Student: The target is small ribosomal subunit protein bS20 from Myxococcia: MANHKDALKRNRQNIKRRMRNRHYRTMMRNRIKKLRALIDAGDKAAAEAALPETVSMIQRVAQKGIIHKRQAARRVSRLSHAVNGMG

The starting binder is an antibody Fv: VH: EVQLVQSGAEVKKPGDSLKISCKGSGYTFTKHSIGWVRQKPGKGLEWMGIIYPGNSVARYSPSSLGQVSISVDKSISTAYLQWSSLKASDTAMYYCARRLYDPKTGLVYEGFAYWGQGTLVTVSS VL: QSVLTQPPSVSAAPGQKVTISCSGSNSNIGEEDVSWYQQLPETAPKLLIYEDDERPSGIPDRFSGSKSGTSATLGITGLQTGDEADYYCGTNLYSTLSDVFGTGTKVTVL

The predicted pose of the binder on its target:
């Protein structure tokens, strides 16, 4: 039986991890939205320049277990297709 | 203090044009998107679209695309919602809204934290 | 055209707890943050909850949010007559990067 002090420590660490994971997920969303704004504006050069960093952030978030790998792959594929399809 | 102040109520007839406004203050207008949300009488909230004032690019819901125009005038920190030909089904309350922002982290959250007071548009024969 | 379904109404006596469900899909509630809004009669909506369970400054802790799978829940404890309003969930649609609101729930204080 785990003692009360170990349970309290584990709970505090879970709260910190949850908050950190939310921070990374929000960072990922904000970066995706910046890239999508460039795509919507038709600025292909800027979109191509931003794509690698956006993909890296999505993959890092998935590697941390914050989003499922299938979600990450879907987001990367759709963003890459959108940038490559710009005229 | 972030504020969104909308233009006054409108009574129109089908076929009329209309442009309603949403003036933002208390923040750097070009750094934050403005969403438009409508509420038909007795109905729920419906997202219509959003505009990014920095590049003046708008994105529309499927029901709003081709039906309304969303624009900004950055020089007066104002967003607009515009119809070329109103229909009776456009009778609704129209809100502008801005997302929650944390200046310490620079992060934008999806929740709409700031709302205009609403503009009632009545379109009747 | 909302993909987020809420019960049309809930009611309880003052001091009691109500919960409001918001049913969606993996692509909205499952993968994206849920927000909750209060709309008092004849007023603009007010943000109660963002990021599933966070309260903006000024929102009392008797309002709480939670999420499990593709369903989110707003809880209101210590129900007051001033809580009589319409409540909406909201989230982002992944495929269109558009916001969507739930169908709305009227809370009645008995």
């Amino acid at each position: 039986m785990a003692n009360h002090k170990d349970a309290l420590k584990r709970n505090r660490q879970n709260i910190k991890r949850r908050m950190r994971n939310r921070h990374y997920r929000t960072m990922m969303r904000n970066r995706i939205k910046k890239l999508r704004a460039l795509i919507d504006a038709g600025d292909k050069a800027a979109a191509e320049a931003a794509l690698p960093e956006t993909v890296s952030m999505i993959q890092r978030v998935a590697q941390k277990g914050i989003i499922h790998k299938r979600q990450a792959a879907r987001r990367v594929s759709r963003l890459s297709h959108a940038v490559n399809g710009m005229g | 203090e972030v504020q969104l102040v909308q233009s006054g109520a409108e009574v129109k007839k089908p076929g009329d044009s209309l442009k309603i406004s949403c003036k933002g203050s208390g923040y750097t207008f070009t750094k934050h998107s403005i969403g438009w949300v409508r509420q038909k009488p007795g109905k729920g909230l419906e997202w219509m679209g959003i505009i990014y004032p920095g590049n003046s690019v708008a994105r529309y819901s499927p029901s709003s695309l081709g039906q309304v125009s969303i624009s900004v005038d950055k020089s007066i920190s104002t967003a607009y919602l515009q119809w070329s030909s109103l229909k009776a089904s456009d009778t609704a309350m129209y809100y502008c809204a801005r997302r929650l922002y944390d200046p310490k982290t620079g992060l934008v959250y999806e929740g709409f934290a700031y709302w205009g007071q609403g503009t009632l548009v009545t379109v009747s024969s | 055209q909302s993909v987020l379904t809420q019960p049309p109404s809930v009611s309880a006596a003052p001091g009691q707890k109500v919960t409001i469900s918001c049913s969606g899909s993996n692509s909205n509630i499952g993968e994206e943050d849920v927000s909750w809004y209060q709309q008092l009669p004849e007023t603009a909506p007010k943000l109660l909850i963002y990021e599933d369970d966070e309260r903006p400054s000024g929102i009392p802790d008797r309002f709480s949010g939670s999420k499990s799978g593709t369903s989110a829940t707003l809880g209101i404890t210590g129900l007051q007559t001033g809580d009589e309003a319409d409540y909406y969930c909201g989230t982002n649609l992944y495929s269109t990067l558009s916001d969507v609101f739930g169908t709305g729930t009227k809370v009645t204080v008995l």

How does it sit?

Tutor: Structures and binding effects here are computed rather than measured, and may be mistaken. H: and L: mark the heavy and light chains, each numbered sequentially; target residues have no prefix.

The antibody lies against arginine-rich helices. Acidic light-chain residues pair with Arg18, Arg22, Arg25, Arg29, Arg74 and Arg75. CDR-H3 covers His23, Thr26, Met27, Asn30 and Lys33, while CDR-H2 reaches Asp40 and Ala41.

Student: True or false: the L:Glu31Trp variant, changed in CDR-L1, binds about as well as the starting design?

Tutor: False; it is predicted to bind worse. Tryptophan keeps glutamate's contact with Gln71 and backbone hydrogen bond to Arg29, but loses the Arg74 salt bridge, and the pose shifts. Charge seems more useful here than bulk.

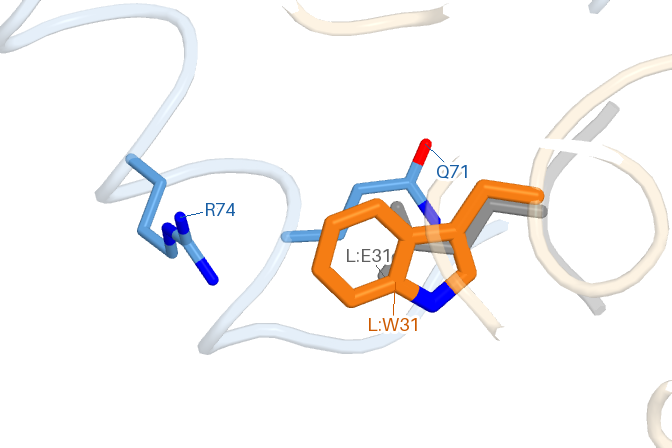
L:Glu31Trp beside Gln71 and Arg74, with the old side chain gray, the new one orange and target residues blue. These views use one predicted model apiece and draw its polar contacts as dashes; the discussion ignores those that don't recur across predictions.

Student: Would H:Arg99Gly, in CDR-H3, disrupt binding?

Tutor: Yes, predicted binding weakens. An apparent repulsion with Lys33 disappears, glycine makes no lasting contact, and H:Leu107 trades His23 for Asn30. These contacts don't explain the loss; perhaps glycine loosens the loop.

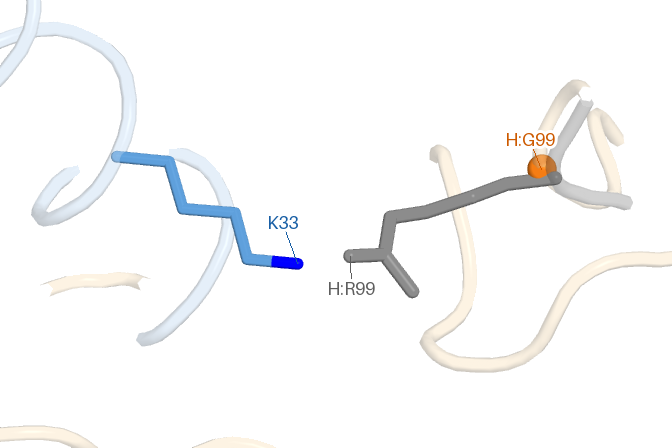
H:Arg99Gly with Lys33.

Student: What do H:Leu107Thr, L:Asp52Ile and L:Tyr94Asp together do to complex formation?

Tutor: It is predicted to be strongly disfavoured. Leucine lay against His23, Thr26 and Met27, aspartate grazed Arg22 and Arg25, and tyrosine rested on Arg75. The variant cannot be placed reliably, so its contacts are unknown and no single change can be blamed.

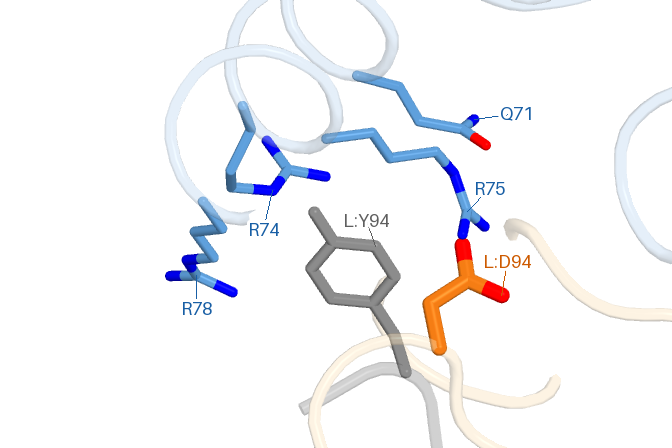
L:Tyr94Asp laid onto the earlier pose, with Gln71, Arg74, Arg75 and Arg78.

Student: Would H:Glu110Asp, in CDR-H3, count as affinity-maturing?

Tutor: Yes, predicted affinity rises, and this becomes the running best. Glutamate paired with Lys33; the shorter aspartate reaches Arg29 as well. That placement of the charge apparently outweighs losing L:Glu31's backbone bond to Arg29 and L:Asp53's salt bridge to Arg18.

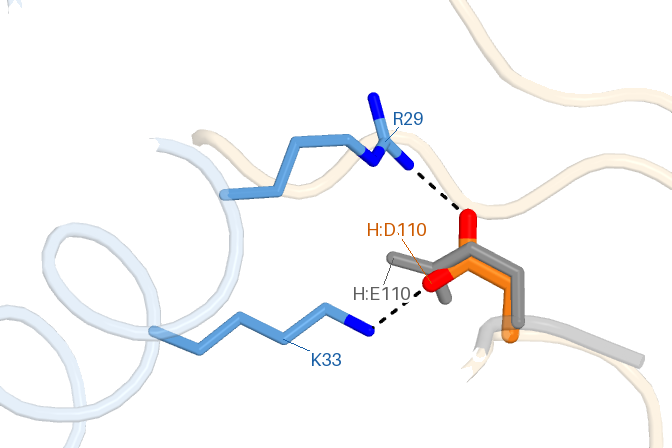
H:Glu110Asp with Arg29 and Lys33.

Student: Is binding lower or higher after L:Asp33Phe, in CDR-L1?

Tutor: Much lower, by prediction. Aspartate paired with Arg25 and Arg29. The antibody now docks differently, with phenylalanine against Tyr24, Met27, Met57 and Arg60. In this design, the aspartate may help hold the original pose.

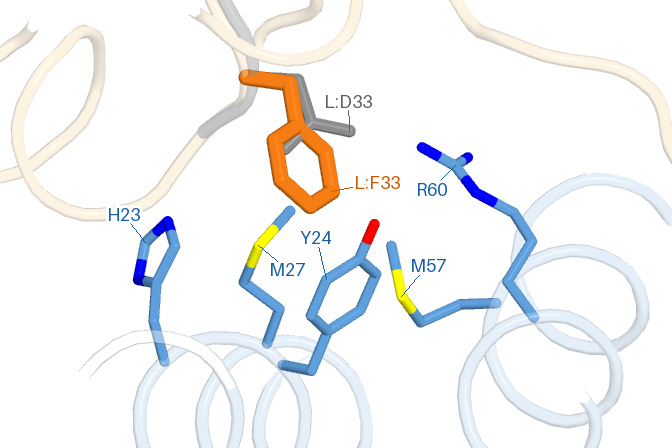
L:Asp33Phe with His23, Tyr24, Met27, Met57 and Arg60, the old binder laid onto the new pose.

Student: My claim is that H:Val108Pro, in CDR-H3, binds about as well as the running best. True?

Tutor: False; modelled binding is far worse. Valine's backbone hydrogen bond to Asn30 goes, proline lands on Ala37, and the shifted pose gives CDR-H2 new contacts with Ile39 and Ala41. Proline lacks an amide hydrogen and constrains the backbone, either of which could cost that bond.

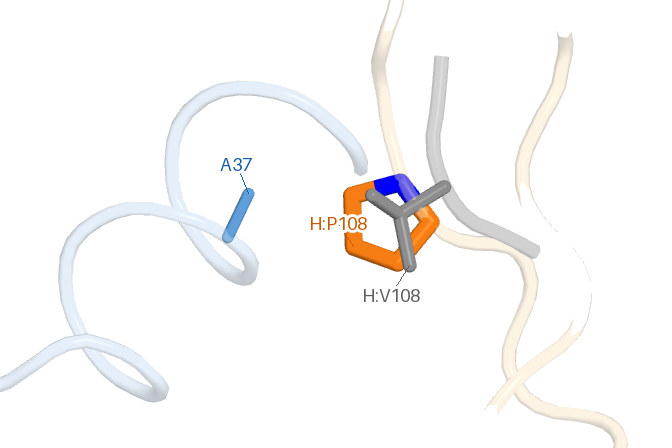
H:Val108Pro with Ala37, the old binder laid onto the new pose.

Student: Does L:Asn92Pro, in CDR-L3, disturb binding?

Tutor: Yes, severely, the prediction says. In the running best, asparagine hydrogen-bonds to Lys33 and has a backbone bond to Arg29. Proline keeps neither and the pose moves, although L:Glu31 regains its Arg29 bond. This position appears to need a polar partner for those residues.

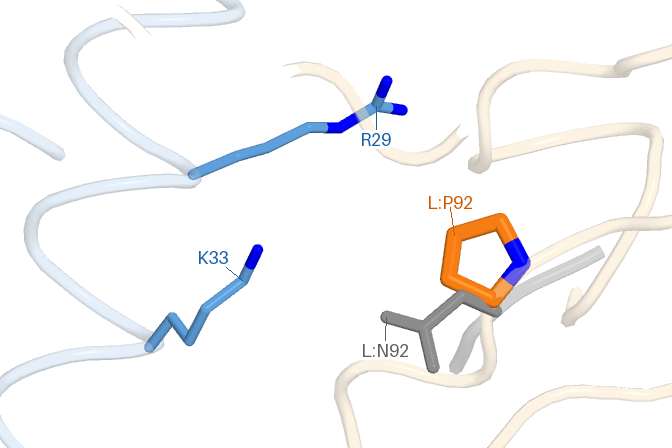
L:Asn92Pro with Arg29 and Lys33.

Student: Predict complex formation with H:Asp110Glu, L:Glu31Asn and L:Asn92Gln.

Tutor: It is expected to be heavily disfavoured. The changes lengthen both side chains that engage Arg29 and Lys33, and neutralize the one pairing with Arg74 and Arg75. No trustworthy pose emerges. Even conservative swaps may add up, though their shares cannot be separated.

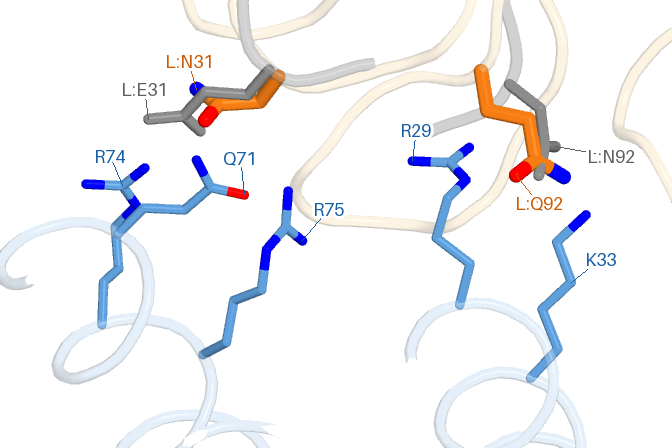
L:Glu31Asn and L:Asn92Gln laid onto the earlier pose, with Arg29, Lys33, Gln71, Arg74 and Arg75.

Student: Does L:Tyr94Glu, in CDR-L3, mature affinity?

Tutor: Yes, computed affinity improves, giving a new running best. Tyrosine lay among Arg29, Ile32, Lys33 and Arg75, hydrogen-bonding to Arg75. In a shifted pose, glutamate still touches Ile32 and Lys33 but forms salt bridges with Arg29 and Arg75. Its carboxylate probably suits these basic surroundings better than a ring.

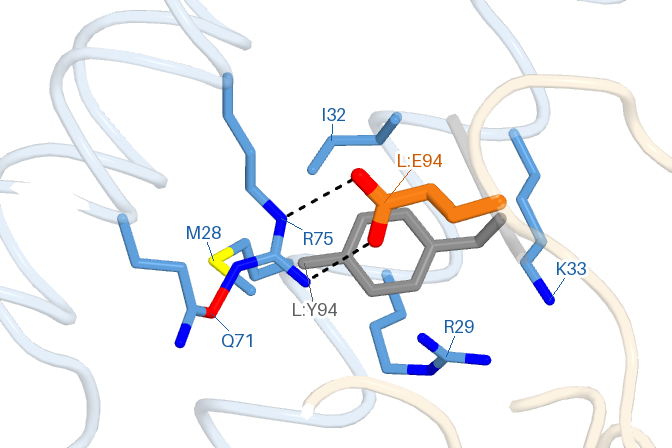
L:Tyr94Glu with Met28, Arg29, Ile32, Lys33, Gln71 and Arg75.

Student: Does binding go up or down with L:Asn26Arg, in CDR-L1?

Tutor: Neither; it is predicted to stay essentially the same, so the change is not kept. Asparagine only brushed Arg74. Arginine lies against it but brings a like charge, and those effects may cancel. Meanwhile L:Glu94 exchanges Arg29 for Arg78.

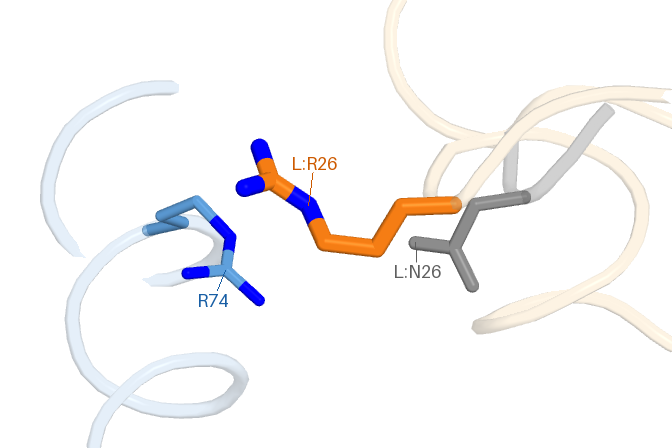
L:Asn26Arg with Arg74.

Student: True or false: combining H:Gly106Ile, H:Val108Pro and L:Asp33Gly leaves binding about equal?

Tutor: False; predicted binding is far poorer. Glycine skimmed Asn30, while isoleucine finds no stable contact. Proline again loses the Asn30 bond, and L:Gly33 gives up the salt bridges to Arg25 and Arg29. L:Glu51 picks up Arg29, apparently without compensating. Any of the changes could contribute.

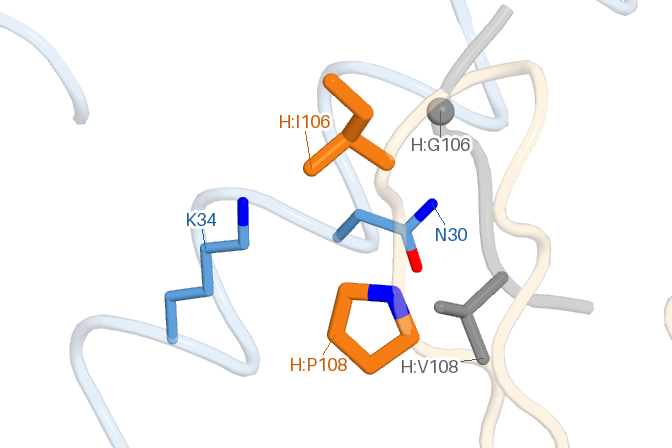
H:Val108Pro and H:Gly106Ile with Asn30 and Lys34.

Student: Would H:Val108Pro alone disrupt binding, now that L:Glu94 is present?

Tutor: Yes, the modelled loss is large here too. The Asn30 bond vanishes, proline hardly reaches Lys33, and the pose slides, taking H:Thr105 off His23 and H:Leu107 off Thr26. This supports the idea that this stretch of backbone anchors CDR-H3.

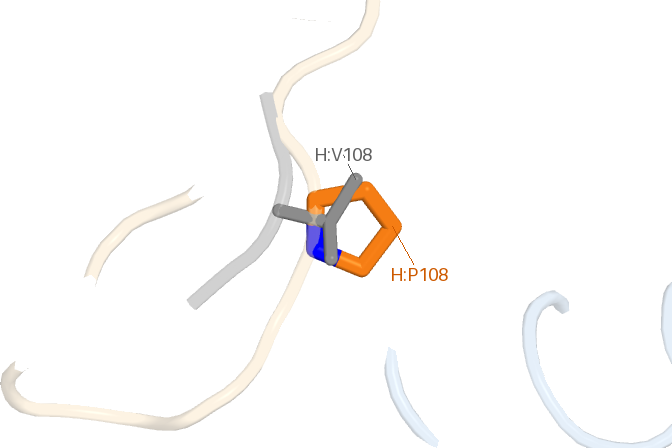
H:Val108Pro, the old binder laid onto the new pose, with no target residue near enough to draw.

Student: How does complex formation respond to H:Asn55Tyr and H:Arg59Asn in CDR-H2, plus H:Asp110Thr?

Tutor: It is predicted to be less favoured. Tyrosine meets Leu38, where asparagine only skirted Ala37 and Ala41. However, H:Asn59 reduces the Asp40 salt bridge to a hydrogen bond, and threonine loses the pairing with Arg29 and Lys33. The missing charges are a plausible cause, though neither is isolated.

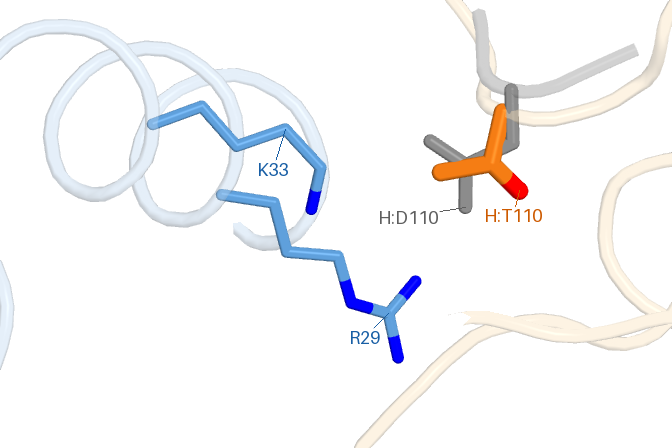
H:Asp110Thr with Arg29 and Lys33.

Student: Would L:Asn26Arg and L:Asp33Phe, with L:Asp53Pro in CDR-L2, be affinity-maturing?

Tutor: Yes, affinity is predicted to rise, and all three enter the running best. Arginine again rests against Arg74. Phenylalanine replaces the salt bridges to Arg25 and Arg29 by lying across Arg22, Arg25 and Arg29, and proline turns the Arg22 salt bridge into a nonpolar contact. Arginines offer flat ends and hydrocarbon stems that rings can settle against.

Unlike the earlier phenylalanine variant, this one stays on the original site. L:Glu94 or the accompanying changes may make that possible, but the contacts don't say which.

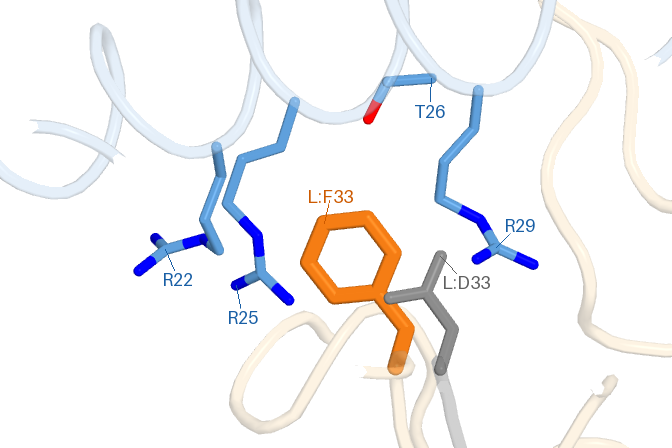
L:Asp33Phe with Arg22, Arg25, Thr26 and Arg29.

Student: Is binding higher or lower with H:Val57Leu, H:Arg59Lys and L:Asp52Leu?

Tutor: Lower, as modelled. H:Leu57 extends valine's Asp40 contact to Ala37 and Ala41, and lysine keeps the Asp40 salt bridge without arginine's close approach to Arg36. But L:Leu52 drops aspartate's salt bridge to Arg25, while L:Glu32 loses Arg75 and L:Glu94 trades Arg36 for Arg29. The light-chain losses may dominate, though the changes come together.

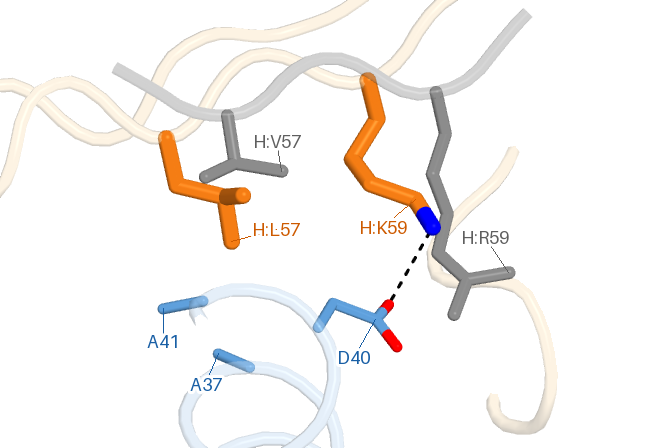
H:Val57Leu and H:Arg59Lys with Ala37, Asp40 and Ala41.

Student: I claim that reverting with L:Arg26Asn leaves binding about equal to the running best. True or false?

Tutor: True, predicted binding is about equal, and arginine stays. Asparagine gives up both the close contact and the repulsion with Arg74. The L:Asp52 salt bridge to Arg25 also goes, so that pairing alone seems dispensable. This step suggests the earlier gain comes from L:Phe33, L:Pro53 or both.

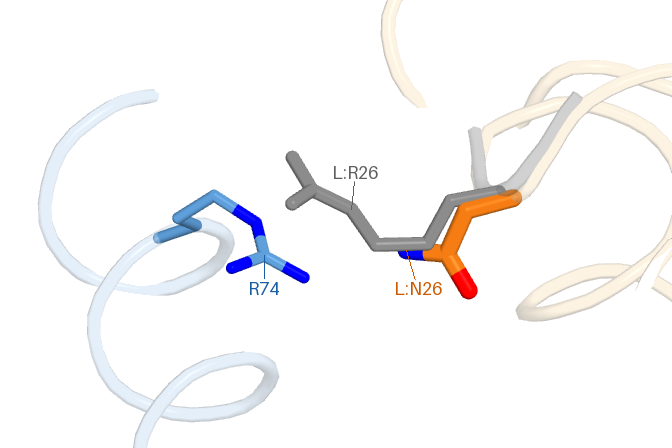
L:Arg26Asn with Arg74.

Student: Which design is best overall?

Tutor: The one carrying H:Glu110Asp, L:Tyr94Glu, L:Asn26Arg, L:Asp33Phe and L:Asp53Pro. It is predicted to bind far better than the start, with a confidently modelled interface: VH: EVQLVQSGAEVKKPGDSLKISCKGSGYTFTKHSIGWVRQKPGKGLEWMGIIYPGNSVARYSPSSLGQVSISVDKSISTAYLQWSSLKASDTAMYYCARRLYDPKTGLVYDGFAYWGQGTLVTVSS VL: QSVLTQPPSVSAAPGQKVTISCSGSRSNIGEEFVSWYQQLPETAPKLLIYEDPERPSGIPDRFSGSKSGTSATLGITGLQTGDEADYYCGTNLESTLSDVFGTGTKVTVL

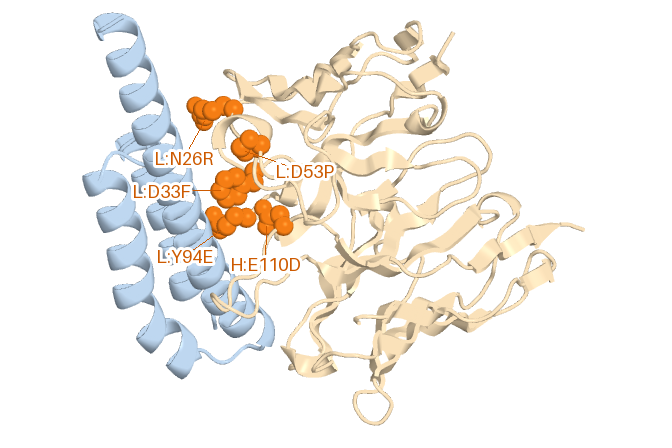
The final complex, target pale blue and binder pale orange, with side chains that differ from the start as orange spheres.

Student: So what does this target want from a binder?

Tutor: The predictions favor well-placed acids: H:Asp110 at Arg29 and Lys33, L:Glu31 at Arg74, and L:Glu94 among Arg36, Arg75 and Arg78. They favor keeping the hydrogen bonds of L:Asn92 and the H:Val108 backbone, along with H:Arg99, whose role is unclear. The best design also has hydrophobic H:Leu107 over Thr26 and Met27, and basic H:Arg59 opposite Asp40, though neither is changed alone.

Around Arg22, Arg25 and Arg29, they favor the rings of L:Phe33 and L:Pro53 together, with the surrounding acids in place. Position L:26 accepts asparagine or arginine. They disfavor proline at H:108 or L:92, glycine at H:99, tryptophan at L:31, and phenylalanine at L:33 without its supporting changes.